# Reading a minibinder's interface with a bacterial ferredoxin-type protein

The starting design is a helical minibinder of 93 residues, modelled against a 4Fe-4S ferredoxin-type domain-containing protein from Pseudomonadota.

Target: MKYAITDKCVGCHACLLVCPSNAVFADPDNPKQFMIHPRRCTGCEDKFADPQCASICPVEEAIVNESAMAVNPLGSLTGIELRREC

Starting design: QHHFHLFSEEELRKRIFSIEEIEEQFRLLREEAMKSPRERVEAFGRVLVLFQQPNFQKYLKELYGEEQAKEIIKGLKRGLKRMRRKLIKELNQ

Here is the predicted structure of the unmutated complex.
Amino acid sequence: MKYAITDKCVGCHACLLVCPSNAVFADPDNPKQFMIHPRRCTGCEDKFADPQCASICPVEEAIVNESAMAVNPLGSLTGIELRREC
Amino acid sequence: QHHFHLFSEEELRKRIFSIEEIEEQFRLLREEAMKSPRERVEAFGRVLVLFQQPNFQKYLKELYGEEQAKEIIKGLKRGLKRMRRKLIKELNQ
């Protein structure tokens, strides 16, 4: 499964640091925006249980899967919607 | 200080680094984190300290305002601590 970065990205460089396949890069015309090279992205599945970019990203809805679904949906990182801890 | 030099966690806590030095440390630590799981754990420890550097926090505050920058930094630390903990657990197997 491949991942992509949305326009919610804040440019903190964190996903670049942790990507094990060197797939993350800054938009050269917008240093606040990072992008994932689709052919370099391995989905992390051969090395890690979770996508490393999504694991470090502090911004909800900044990382999406191939179905454009957020890996960190609203409420998942801030605790605002944590009432459903099961 | 302008060289290819990784600082220890202790040094990173005690000194104030410029944004350029912080970016250089991130670049070096990215390479370290790709070498092995053990080096990745150690690199993540240093990155956690770099997230607390005043000039890194100032960079984020200038972009997003003080409150949002604080939440970004908190989220980065939480995520990286969790990733590091999982990685340590996997190394012990």

Binder residues F26, R30, F44 and V47 cover the target's L16 to V18 helix, while binder L76, L80 and M83 line a patch that includes target C12, I56 and P58. Binder Y64 and I72 meet the target's loop residue V10. Hydrogen bonds from binder R30, R40 and Y64 and a salt bridge from binder K86 supply the polar links.

All structures and binding effects here are model predictions, and experiments might show otherwise. Each step makes one swap in the parent sequence, the binder's best version so far.

## Step 1: Position 30

Would one anticipate weaker binding after swapping R to H at position 30?

Prediction: No, comparable binding is anticipated. In helix 2, arginine hydrogen-bonds to target N22 and the L16 backbone. Histidine keeps the L16 bond and trades the other for one to the C19 backbone. Binder M34 gains contact with target P20, while binder V47 loses target L17. These exchanges may cancel, and R30 stays.

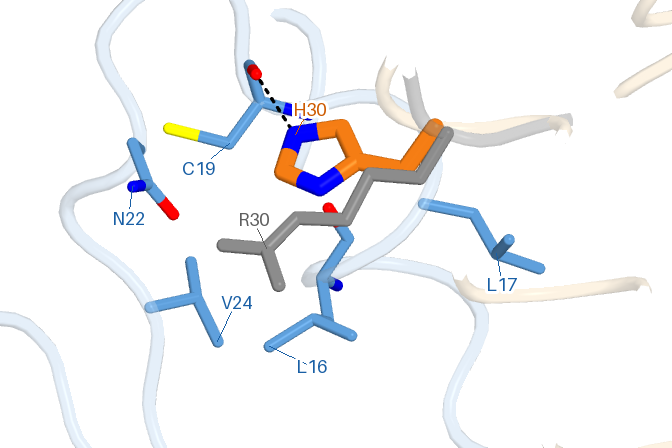
R to H at position 30 near target L16, L17, C19 and N22, with the old side chain gray, the new one orange and target residues blue. Throughout, dashed lines are the polar contacts of just the one model drawn; the discussion ignores those that don't recur across predictions.

## Step 2: Position 34

Can a variant with M to R at position 34 out-bind the parent sequence?

Prediction: Yes, it can. Methionine, in helix 2, only grazes target C19 and P20, and arginine does likewise while also brushing N22. Such faint contacts do not explain the gain, though a charged tip may suit this loop edge. R34 joins the parent sequence.

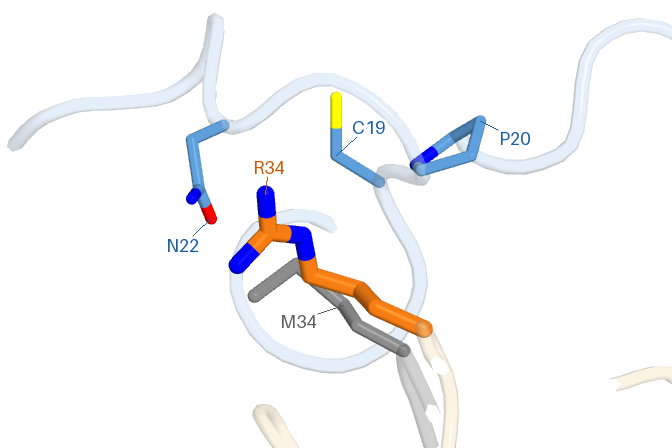
M to R at position 34, beside target C19, P20 and N22.

## Step 3: Position 47

If V to M at position 47 were adopted, would it be worth keeping?

Prediction: Not especially; binding barely changes. Both hydrophobic side chains reach from helix 3 to target L17, so methionine's extra length seems to add little. V47 remains.

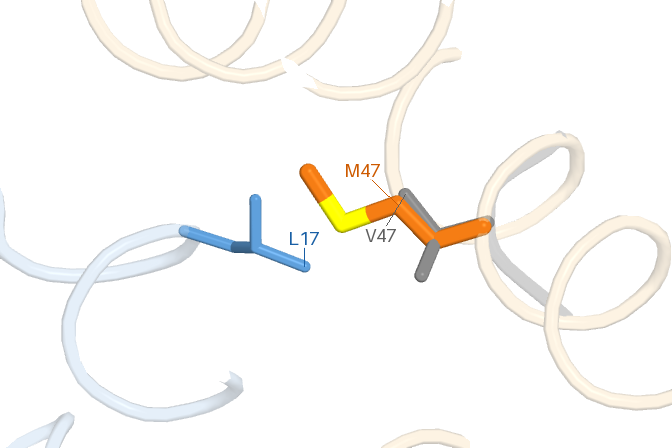
V to M at position 47, next to target L17.

## Step 4: Position 64

Is binding lost with Y to N at position 64?

Prediction: No, it's gained. Like tyrosine, this helix 4 asparagine rests against target V10 and hydrogen-bonds to its backbone, but it also bonds to target K32. Elsewhere, binder F26 meets target H13, binder F51 meets target L17, and binder Y59 bonds to the target's G11 backbone. The smaller polar side chain may let the surfaces settle closer together. N64 is carried forward.

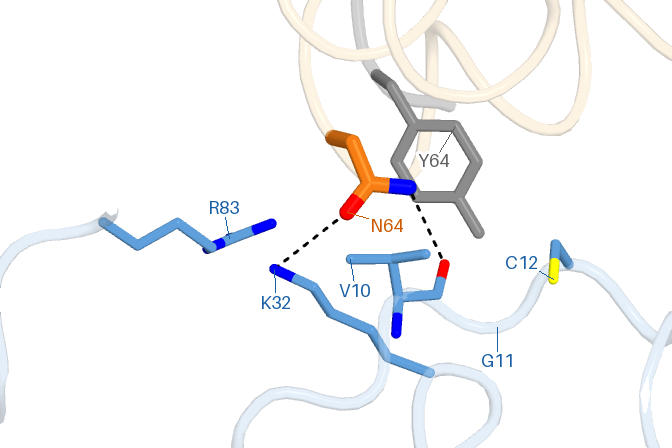
Y to N at position 64, with target V10, G11, C12 and K32.

## Step 5: Position 71

Should one anticipate poorer binding from E to M at position 71?

Prediction: No, binding should be similar. Glutamate, in helix 5, skims target G79 and I80, and methionine finds no lasting partner. There appears to be little to lose here, and E71 stays.

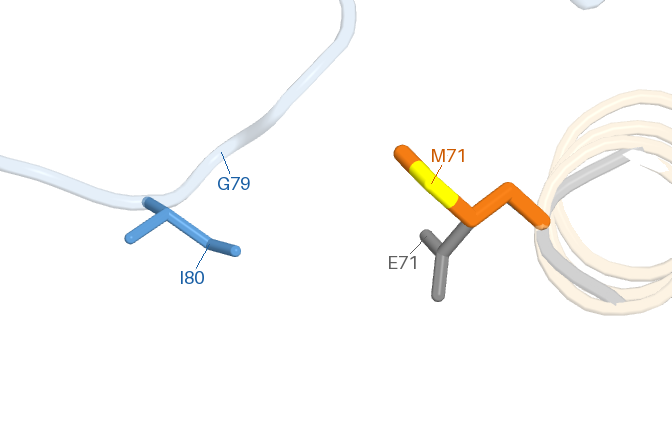
E to M at position 71, near target G79 and I80.

## Step 6: Position 83

Can swapping M to I at position 83 beat the parent sequence?

Prediction: No, it ties. From helix 5, methionine spans target V18, Q52, S55 and I56. The shorter, branched isoleucine holds only S55 and I56, which apparently suffices. M83 is retained.

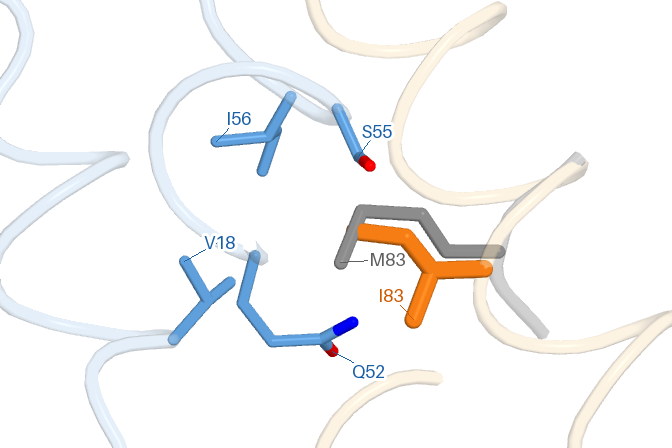
M to I at position 83, among target V18, Q52, S55 and I56.

## Step 7: Position 71

Would E to Y at position 71 be worth adopting?

Prediction: Not particularly; binding is about the same. Tyrosine turns a glancing touch on target I80 into real packing, but this peripheral loop contact seems to count for little. The parent sequence is unchanged.

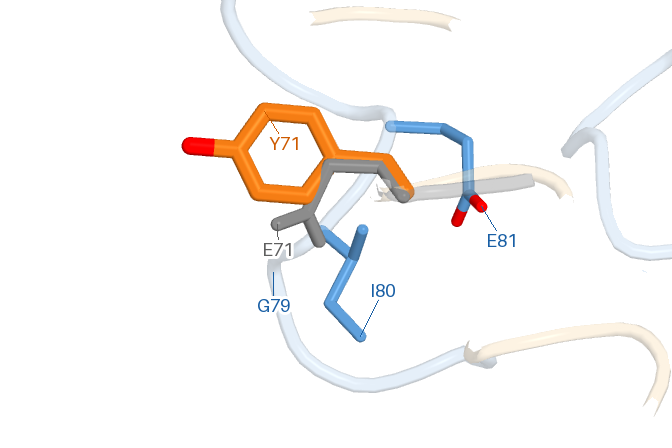
E to Y at position 71, alongside target G79, I80 and E81.

## Step 8: Position 63

Does L to Q at position 63 cost any binding?

Prediction: Yes, binding declines. Leucine, in helix 4, lightly touches target V10, G11, P31 and K32. The more polar glutamine brushes only K32, and neighbouring binder N64 loses its hydrogen bond to that lysine. Leucine may help position this part of the interface, and it stays.

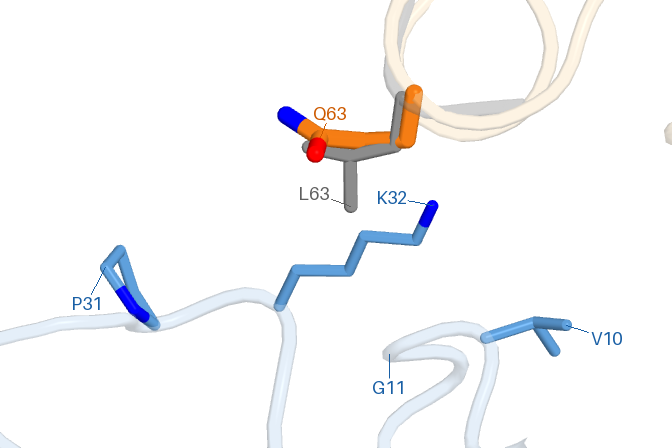
L to Q at position 63, facing target V10, G11, P31 and K32.

## Step 9: Position 80

Would one expect L to E at position 80 to bind less well than the parent sequence?

Prediction: Yes, weaker binding is expected. Leucine in helix 5 lies against target I56, which glutamate hardly reaches. A charge is probably a poor match for this hydrophobic spot, and a new contact between binder F51 and target A14 does not compensate. L80 is kept.

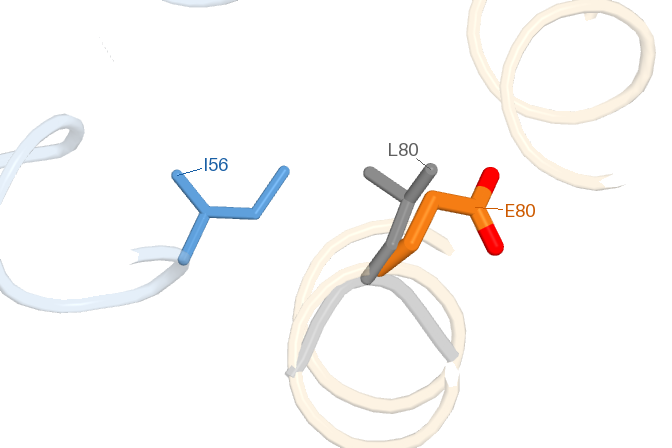
L to E at position 80, opposite target I56.

## Step 10: Position 59

Can Y to F at position 59 outdo the parent sequence?

Prediction: No, the two are level. Removing the hydroxyl from this helix 4 residue removes hydrogen bonds to target H13 and the G11 backbone, but the ring still leans on H13. Binder L63 picks up target G11, while binder F26 loses target H13 and binder R82 loses its bond to the target's S55 backbone. The ring may matter more than the hydroxyl. Y59 stays.

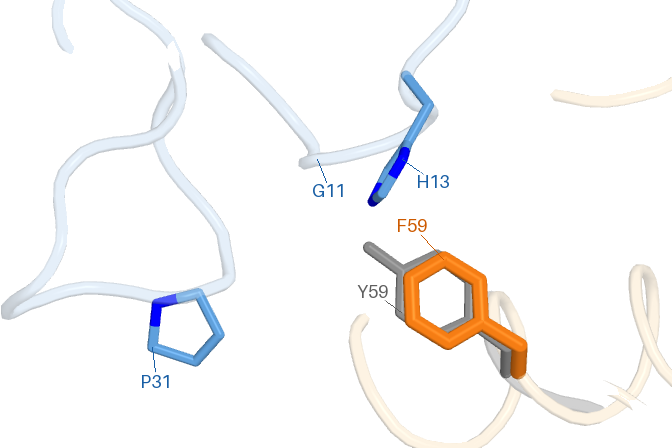
Y to F at position 59, near target G11, H13 and P31.

## Step 11: Position 80

Would adopting L to I at position 80 pay off?

Prediction: Not really; binding hardly moves. Isoleucine preserves the packing with target I56, and binder Y59 adds packing with target G11. Taken with the glutamate result, this suggests that hydrophobic character matters more here than exact shape. L80 remains.

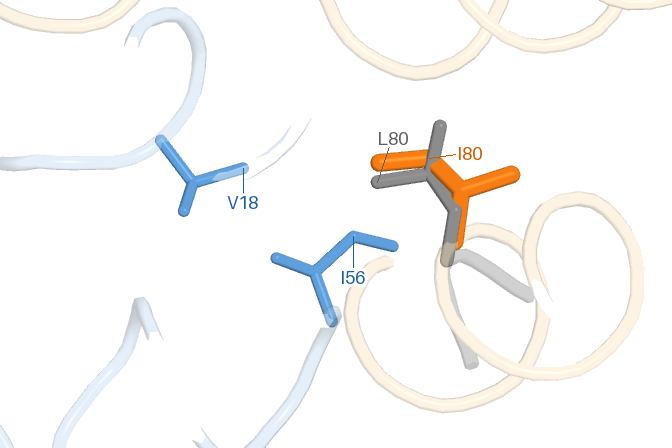
L to I at position 80, with target V18 and I56.

## Step 12: Position 40

Is binding lost with R to K at position 40?

Prediction: Yes, it declines sharply. From helix 3, arginine hydrogen-bonds to target Q52 and the V18 backbone while lying against F48. Lysine makes neither bond and merely grazes F48. The salt bridge from binder K86 to target D50 also disappears, although binder Y59 gains packing with target G11.

Both side chains are positive, so the likely difference is arginine's longer reach and flat guanidinium group, which can donate several hydrogen bonds at once. R40 stays.

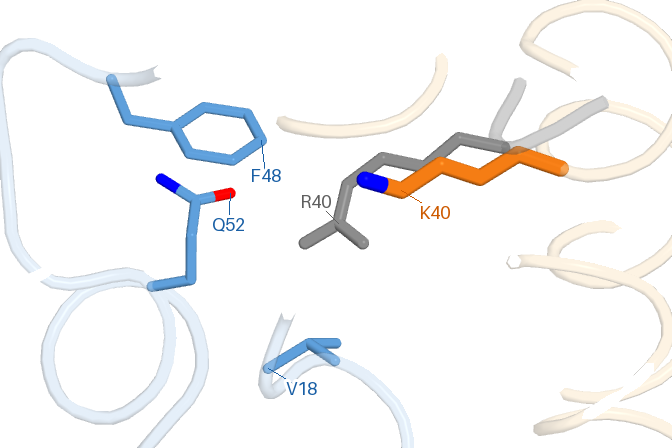
R to K at position 40, among target V18, F48 and Q52.

## Step 13: Position 71

Would one anticipate a drop in binding with E to K at position 71?

Prediction: No, comparable binding is anticipated. Lysine reaches the oppositely charged target E81, but packs there without forming a salt bridge. This position seems indifferent even to charge reversal, and E71 is retained.

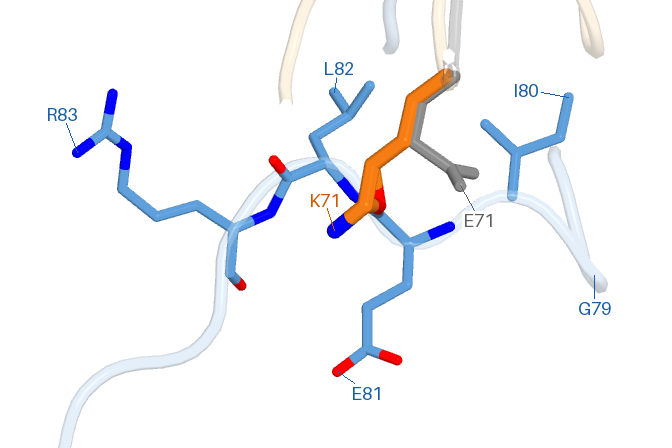
E to K at position 71, along the target's G79 to R83 stretch.

## Step 14: Position 34

Can a variant with R to Y at position 34 out-bind the parent sequence?

Prediction: No, it falls short. In the current parent sequence, arginine sits against target P20, and so does tyrosine. That shared contact cannot explain the decline, though losing charge or flexibility might. R34 stays.

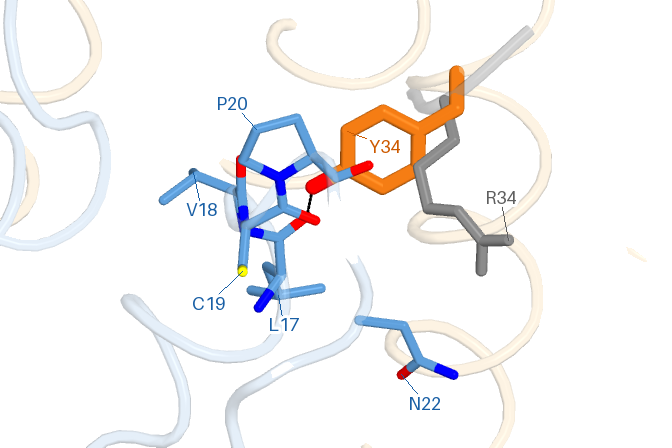
R to Y at position 34, near target C19, P20 and N22.

## Step 15: Position 34

If R to H at position 34 were adopted, would it be worth keeping?

Prediction: No, binding declines with it. Histidine keeps the contact with target P20 and even adds a hydrogen bond to the C19 backbone, so the contacts again leave the result unexplained. Methionine, tyrosine and histidine all lack arginine's dependable positive charge, which may be the common thread. R34 is kept.

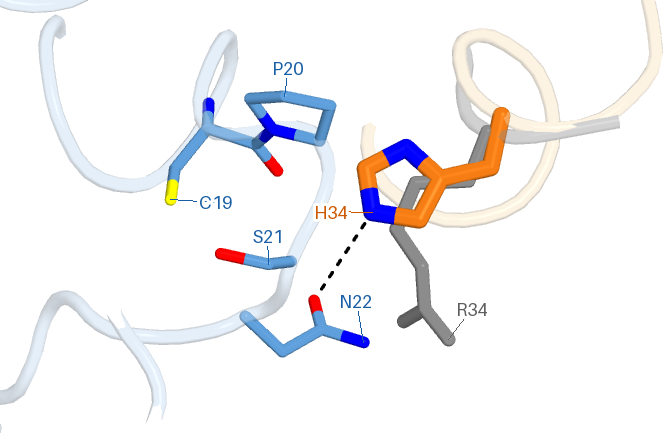
R to H at position 34, beside target C19, P20, S21 and N22.

## Step 16: Position 68

Does binding suffer with Q to T at position 68?

Prediction: No, it's preserved. Glutamine in helix 5 only brushes target R83, and the shorter threonine has no stable target contact. Binder R34 gains packing with target N22, to no clear benefit. Q68 remains.

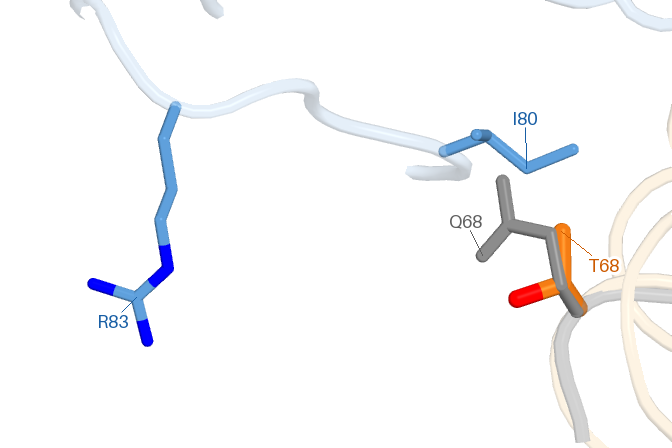
Q to T at position 68, near target I80 and R83.

## What this target wants from a binder

The best design carries two swaps, M to R at position 34 and Y to N at position 64. It is predicted to bind far better than the starting design, with a confidently modelled interface.

Final design: QHHFHLFSEEELRKRIFSIEEIEEQFRLLREEARKSPRERVEAFGRVLVLFQQPNFQKYLKELNGEEQAKEIIKGLKRGLKRMRRKLIKELNQ

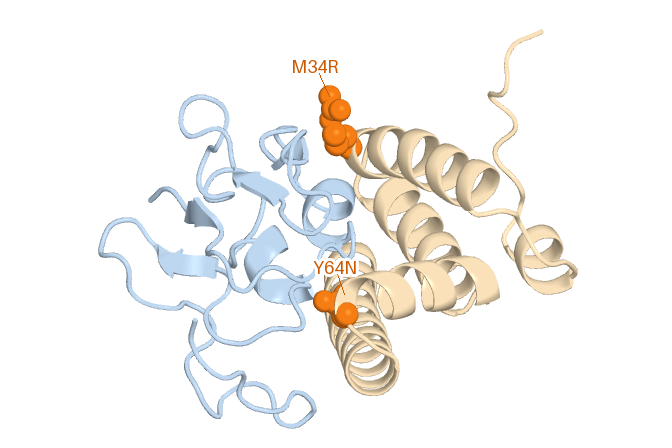
The final complex, with the target pale blue, the binder pale orange and the changed side chains as orange spheres.

The predictions favor arginine at binder position 40, bridging target V18, F48 and Q52, and another at 34, beside target P20. At the target's V10 loop, they favor a small polar asparagine at 64, which also reaches target K32, supported by leucine at 63.

Hydrophobic side chains cover much of the rest. Binder F26, F44, V47 and F51 cover target L17 and V18, while binder L80 and M83 meet target I56 and binder Y59 rests on target H13. Positions 47, 59, 80 and 83 tolerate the similar replacements tried, and position 30 accepts histidine. Swaps at peripheral positions 68 and 71 make little predicted difference.

The predictions argue against lysine at 40 above all, and also against glutamate at 80, glutamine at 63, and tyrosine or histidine at 34. Neither a conserved charge nor an extra hydrogen bond guarantees that predicted binding will hold.